Biochemist: The target is a DUF1090 domain-containing protein from Enterobacterales.

Target sequence: MKKIILLTSLLMVLGSAQAAEPATGCSAKRAEVVEQIKYADAHGNSSQKAGLEKALKEIDQHCTNEGLLADRQQRVSEKQAKVAEREADLREAQASGNSKKIAKQQKKLDSANEELKDAQAQLSK

Starting antibody Fv, numbered sequentially along each chain: VH: QVQLVQSGAEVKKPGASVKVSCKASGYNFNFYDIHWVRQAPGQGLEWMGVIDIDLVTAKYNEKFRGKATMTSDTSASTAYMELSSLRSDDTAVYYCARESQDYDHLLYWGQGTTVTVSS VL: DIVMTQSPSTLSASVGDRVTITCKASQDIDDELAWYQQKPGKAPKLLISDDNKPQSGVPSRFSGSGSGTEFTLTISSLQPDDFATYFCQQGVSLPYTFGQGTKLEIK

The predicted pose of the binder on its target:
Amino acid sequence: MKKIILLTSLLMVLGSAQAAEPATGCSAKRAEVVEQIKYADAHGNSSQKAGLEKALKEIDQHCTNEGLLADRQQRVSEKQAKVAEREADLREAQASGNSKKIAKQQKKLDSANEELKDAQAQLSK
Amino acid sequence: QVQLVQSGAEVKKPGASVKVSCKASGYNFNFYDIHWVRQAPGQGLEWMGVIDIDLVTAKYNEKFRGKATMTSDTSASTAYMELSSLRSDDTAVYYCARESQDYDHLLYWGQGTTVTVSS
Amino acid sequence: DIVMTQSPSTLSASVGDRVTITCKASQDIDDELAWYQQKPGKAPKLLISDDNKPQSGVPSRFSGSGSGTEFTLTISSLQPDDFATYFCQQGVSLPYTFGQGTKLEIK
């Protein structure tokens, strides 16, 4: 949820109408780090730039689409477990009969389902 | 089991820099942010910032912008915080912490790194 | 920044006492409040998240309540292991902010 709020500000529209296949997997991850390097460089943040260049090297040396997919599948599994936990919390609140507790736990379950949906969407990116 | 192990205590002179490390184990390092929190002697806790390990992006408490630089090394499962232009009032214990699944509170903490800045 | 104000700053109590620590937020934080326990020389330990959800392994004598701008941590029957400093933290917006702490001392 808070990670989604973070700076998906893609202000740029590609100037060329040339249809390029959207980057996915390791290529997309690499492209994001390259953009961050440009930002750090433009703002004179040499320590941040150096850290990002190291991250770029690690992507070039170690990222595989198979490994990235496995990580994303594991994240989906973890979000599924969170949804199950929130479902149990909601059942407990319902058994208590406290309408404020019920509303609170419903909101948390809705948020967990949103996170699961976002994690599932990452499997194809 | 999740564990965060920080580098050892540092003694520095004013004007120097220090780089504190935080090595994570027991989970996929890319899945969770690493936060940094400081505690000056006899004082409370102060949130310094957070690094998103997957996106390689840091956000800073404005008080520490320019003072702290947060980076990571995914191959070493290690987060770093560098403090620059040290002053005596930078003397504190510095903690790294991993966020919970809810992302808004800190579930696993490193043991802390004492940084002492003295002439 | 959201200012978190704890009271009292220091609390003296005896084993078996019921104690209450209050945390007030400068604006509505819904239920995005966490409570931490810190013993001397150790890192903080998360006790309660989302104002009233205890972490695994936290004794049942610890409970949280509140919403909006005012929250409480209650220890129903104080034990020797509970003498520590307690912090609240809001998690609704960056920068995350902590209360100044409440030192719970043995009487």

All structures and binding effects discussed here are predicted rather than measured.

How does a mutant with HC F31->Y, HC D52->W and LC N52->E fare?

Structural biologist: It is predicted to be very harmful. Originally, HC F31 rests against target D71, Q74, R75 and E78, HC D52 grazes target L6, and LC N52 hydrogen-bonds to target K104. The mutant cannot be placed reliably, so the cause is unclear.

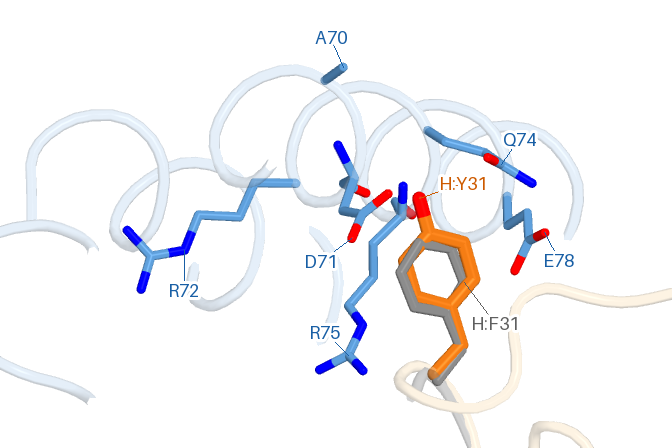
HC F31->Y overlaid on the earlier pose near target D71, Q74, R75 and E78, with the old side chain gray, the new orange and target residues blue. Here and below, any dashes link polar atoms that lie close in one sampled model; the text goes by what most predictions agree on, which may be fewer bonds.

Biochemist: What about HC F31->K, LC N52->E and LC S93->Q?

Structural biologist: Together they are predicted to impair binding severely. No dependable pose emerges, and LC S93 has no stable contact to lose. Both mutants so far replace HC F31 and LC N52, so either site could be responsible.

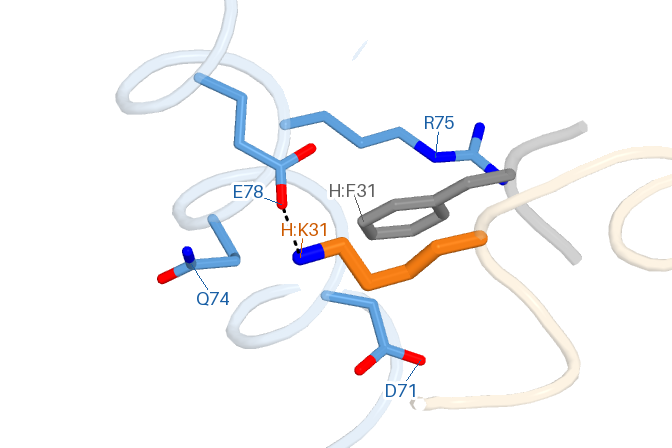
HC F31->K beside target D71, Q74, R75 and E78.

Biochemist: And LC V92->D?

Structural biologist: It is predicted to be harmless, without benefit. Neither side chain engages the target steadily, so the starting design remains the parent sequence.

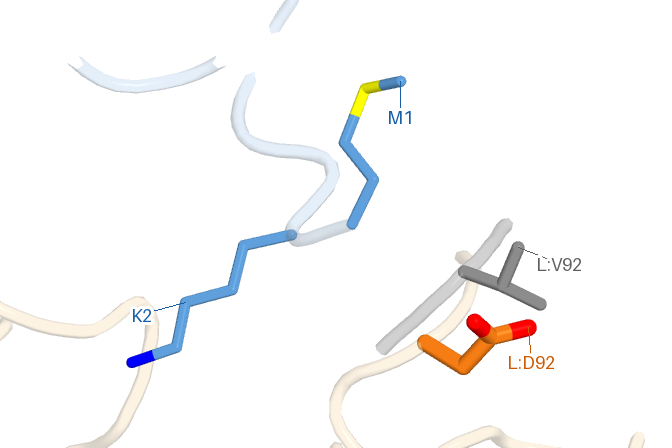
LC V92->D with target M1 and K2.

Biochemist: What does HC F31->I do?

Structural biologist: This substitution is predicted to improve binding greatly, and it enters the parent sequence. Isoleucine keeps the packing against target D71 and Q74 but releases R75 and E78. The pose shifts: HC N28 and N30 gain hydrogen bonds to target Q74 and D71, respectively, and HC D54 pairs with target R72, although HC D102 loses its salt bridge to target K82. A compact aliphatic side chain may let the neighboring loops settle better against this helix.

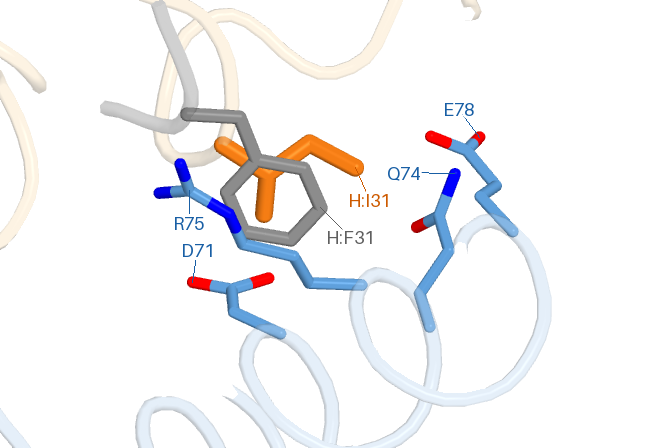
HC F31->I beside target D71, Q74, R75 and E78.

Biochemist: How about HC I31->F with HC D102->Y?

Structural biologist: The pair is predicted to be very harmful. HC Y102 trades a salt bridge with target R86 for broader packing across A81, K82 and E85. HC F31 regains its old contacts, while the new bonds from HC N28, N30 and D54 disappear. That reversal suggests phenylalanine is the liability, though tyrosine's effect is not isolated.

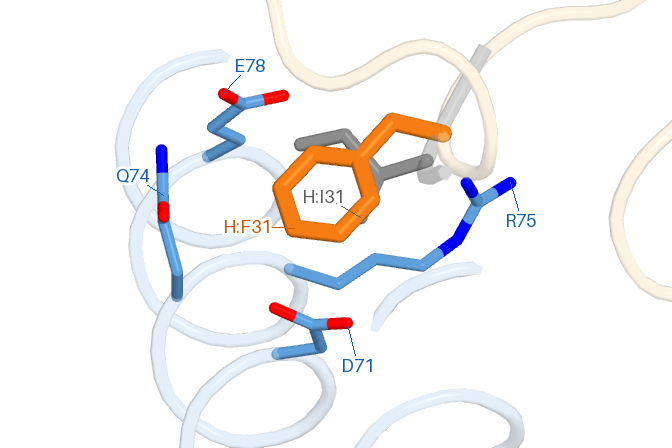
HC I31->F beside target D71, Q74, R75 and E78.

Biochemist: And HC I31->D with HC I53->V?

Structural biologist: These are predicted to impair binding sharply, leaving no trustworthy pose. HC I53 only brushes target K29, whereas HC I31 lies against target D71 and Q74. Aspartate there might repel D71, but valine could also contribute.

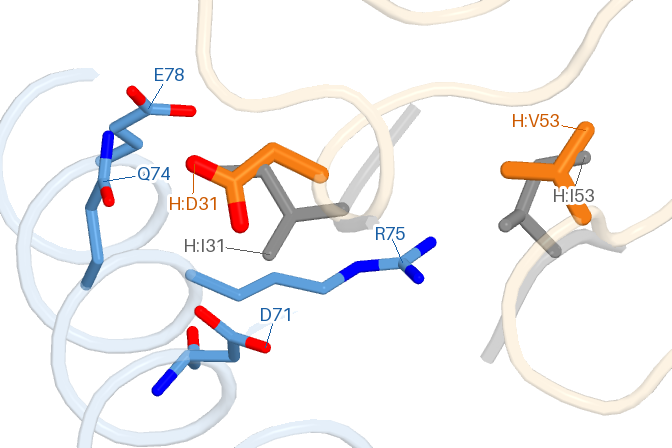
HC I31->D and HC I53->V overlaid on the earlier pose, with target D71, Q74, R75 and E78.

Biochemist: What happens with HC Y32->D and HC D104->N?

Structural biologist: The mutant is predicted to be harmless, and the parent sequence stands. HC position 32 loses its hydrogen bond to target E78, and HC 104 exchanges salt bridges with target K82 and R86 for contact with M1. Removing a negative charge near target E115 may compensate, as may a new backbone hydrogen bond between HC Q101 and target K82.

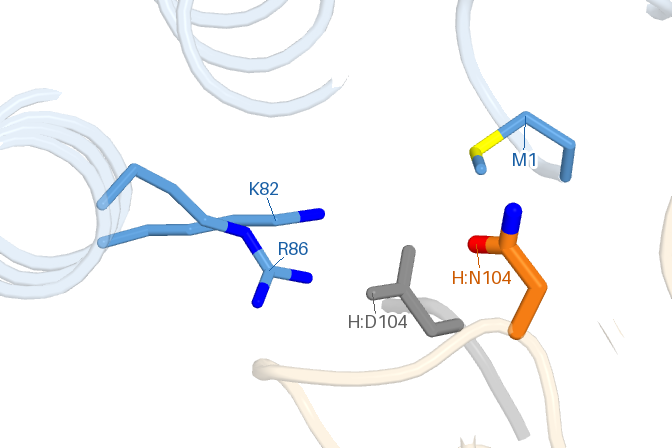
HC D104->N with target M1, K82 and R86.

Biochemist: What about HC D54->E with HC D102->F?

Structural biologist: They are predicted to be helpful, and both carry forward. The longer HC E54 keeps the salt bridge to target R72, adds one to R75 and touches L68. HC F102 gives up the salt bridge to target R86 and lies across A81, K82 and E85. Charged side chains have hydrocarbon stems that can support a ring. Either substitution could account for the gain.

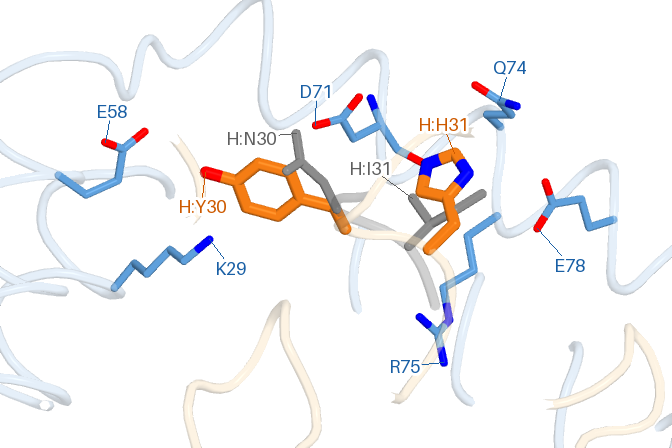
HC I31->H and HC N30->Y with target D71, Q74, R75 and E78.



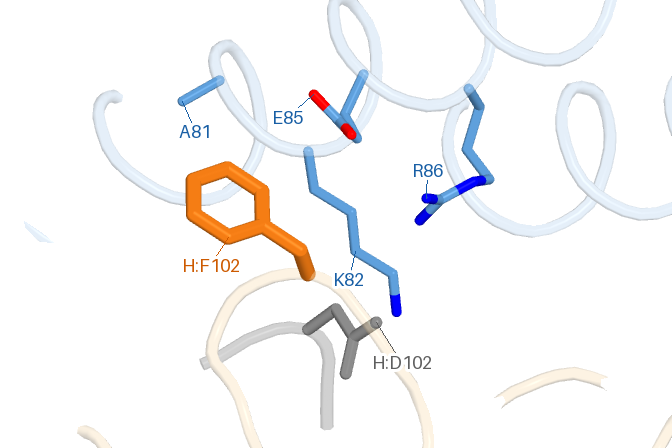
HC D102->F beside target A81, K82, E85 and R86.

Biochemist: Stepping back to the mutant just before that pair, how do HC N30->Y and HC I31->H compare with their parent sequence, which carries only HC F31->I?

Structural biologist: They are predicted to be very harmful, with no reliable pose, and neither is kept. Both original residues contact target D71, and two rings may crowd that spot.

Biochemist: Returning to the current parent sequence, what does HC F102->M do?

Structural biologist: It is predicted to be harmless, but is not adopted. Methionine loses target A81 while still covering K82 and E85, suggesting that a ring is not essential.

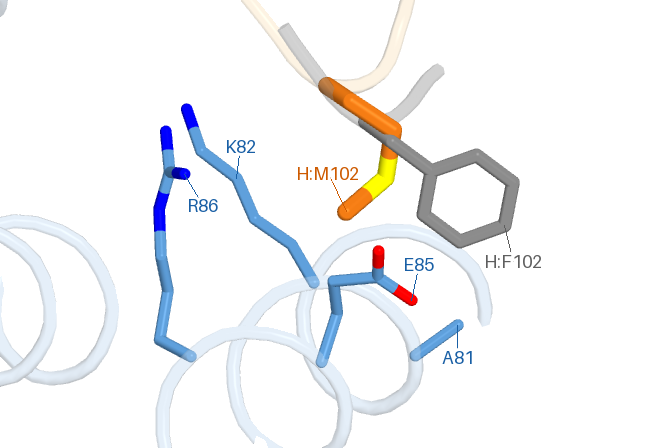
HC F102->M beside target A81, K82, E85 and R86.

Biochemist: And HC Y103->H?

Structural biologist: Predicted binding is essentially unchanged, so tyrosine stays. Its packing against target R86 gives way to a glancing contact with K79. Gains elsewhere, including HC T69 against target Q48, may balance the loss.

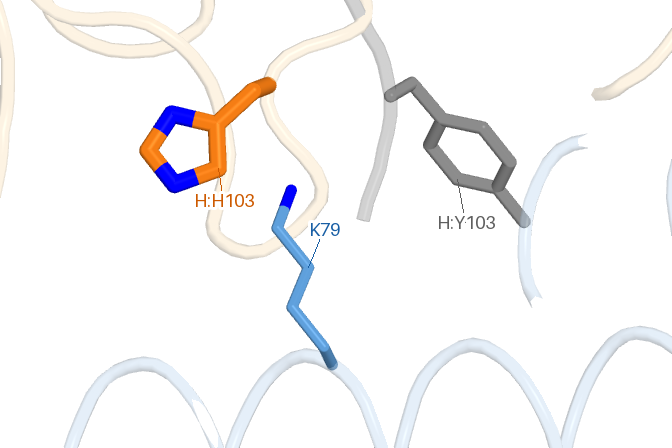
HC Y103->H near target K79, with the old binder overlaid on the new pose.

Biochemist: How do HC L55->R, HC S100->D and LC E32->Y fare?

Structural biologist: The trio is predicted to improve binding and joins the parent sequence. LC Y32 leans against target K108, which the glutamate hardly reaches. HC R55 retains the backbone hydrogen bond to target Q36, and HC position 100 has no stable contact either way. Elsewhere, HC Y103 gains a hydrogen bond to target D89 and LC D50 pairs with target R86, while LC D31 loses its salt bridge to target K108. No single substitution can be credited.

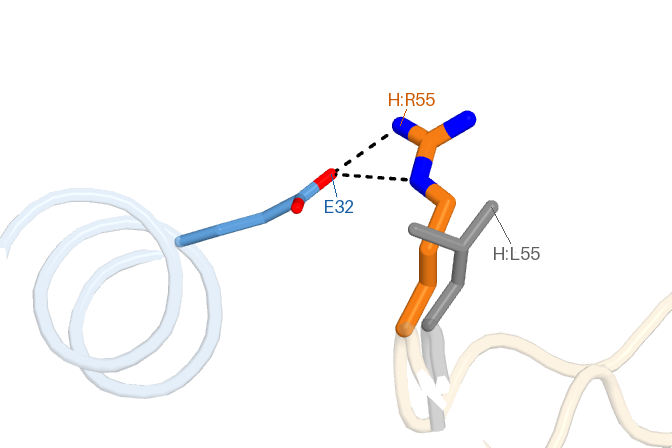
HC L55->R near target E32.

Biochemist: What about HC N30->Y, HC Y103->R and LC D31->H?

Structural biologist: That combination is predicted to impair binding greatly. HC Y30 loses asparagine's hydrogen bond to target D71, HC R103 leaves target E85 and D89 for E78, close to positively charged R75, and LC H31 lacks the salt bridge to target K104. The pose shifts, perhaps because several anchors change together.

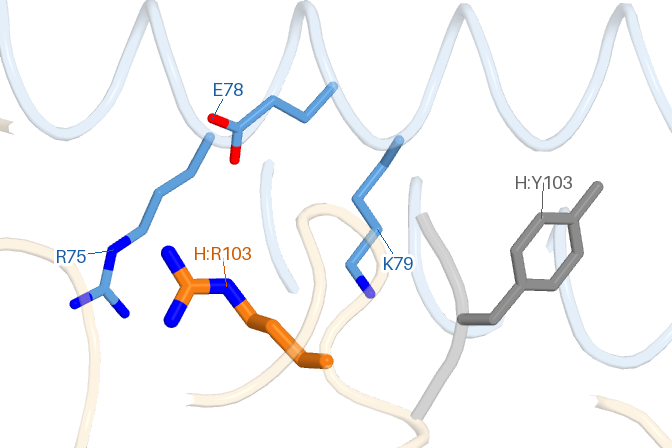
HC Y103->R near target R75, E78 and K79, with the old binder overlaid on the new pose.

Biochemist: And HC N30->K?

Structural biologist: It is predicted to be harmless, with no advantage. A salt bridge replaces the hydrogen bond to target D71, but HC Y32 loses hold of target E78, possibly cancelling any gain. Asparagine stays.

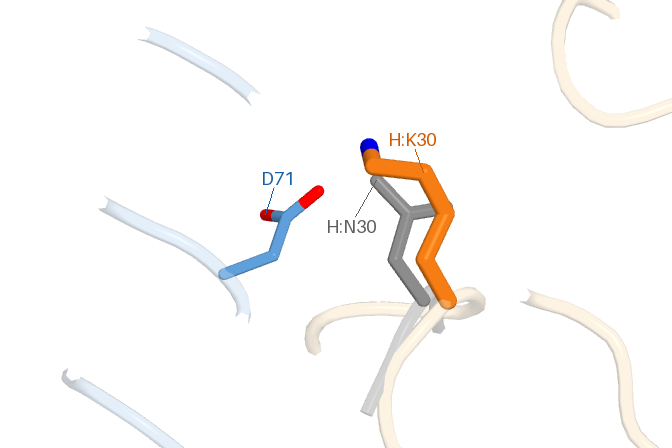
HC N30->K beside target D71.

Biochemist: Which design ranks highest overall?

Structural biologist: The one combining HC F31->I, D54->E, L55->R, S100->D and D102->F with LC E32->Y. It is predicted to bind far better than the start, with a confidently modelled interface.

Its sequence: VH: QVQLVQSGAEVKKPGASVKVSCKASGYNFNIYDIHWVRQAPGQGLEWMGVIDIERVTAKYNEKFRGKATMTSDTSASTAYMELSSLRSDDTAVYYCAREDQFYDHLLYWGQGTTVTVSS VL: DIVMTQSPSTLSASVGDRVTITCKASQDIDDYLAWYQQKPGKAPKLLISDDNKPQSGVPSRFSGSGSGTEFTLTISSLQPDDFATYFCQQGVSLPYTFGQGTKLEIK

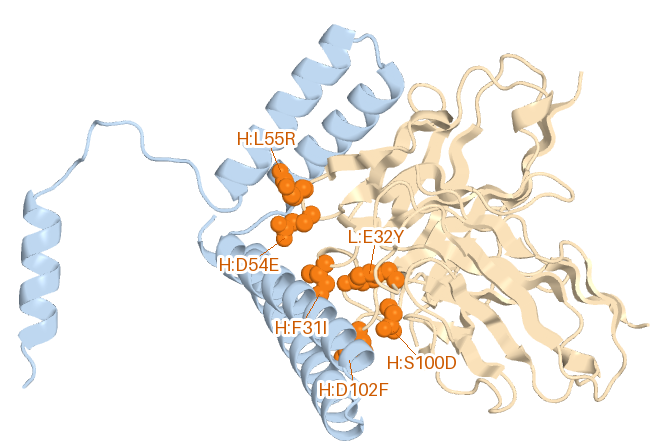
The final complex, with the target pale blue, the binder pale orange and side chains differing from the start as orange spheres.

Biochemist: So what does this target want from a binder?

Structural biologist: Most clearly, the predictions favor compact, aliphatic isoleucine at HC 31, against target D71 and Q74. They also favor a polar partner for target D71 at HC 30, an acid reaching target R72 and R75 at HC 54, and phenylalanine or methionine at HC 102. In the best model, acidic LC 30, 31, 50 and 51 meet target K104, K107 and K108, with LC Y32 adding packing.

They disfavor phenylalanine at HC 31. Other rings or charges there, tyrosine at HC 30, and losing the acid at LC 31 also look risky, though that evidence comes only from combined substitutions.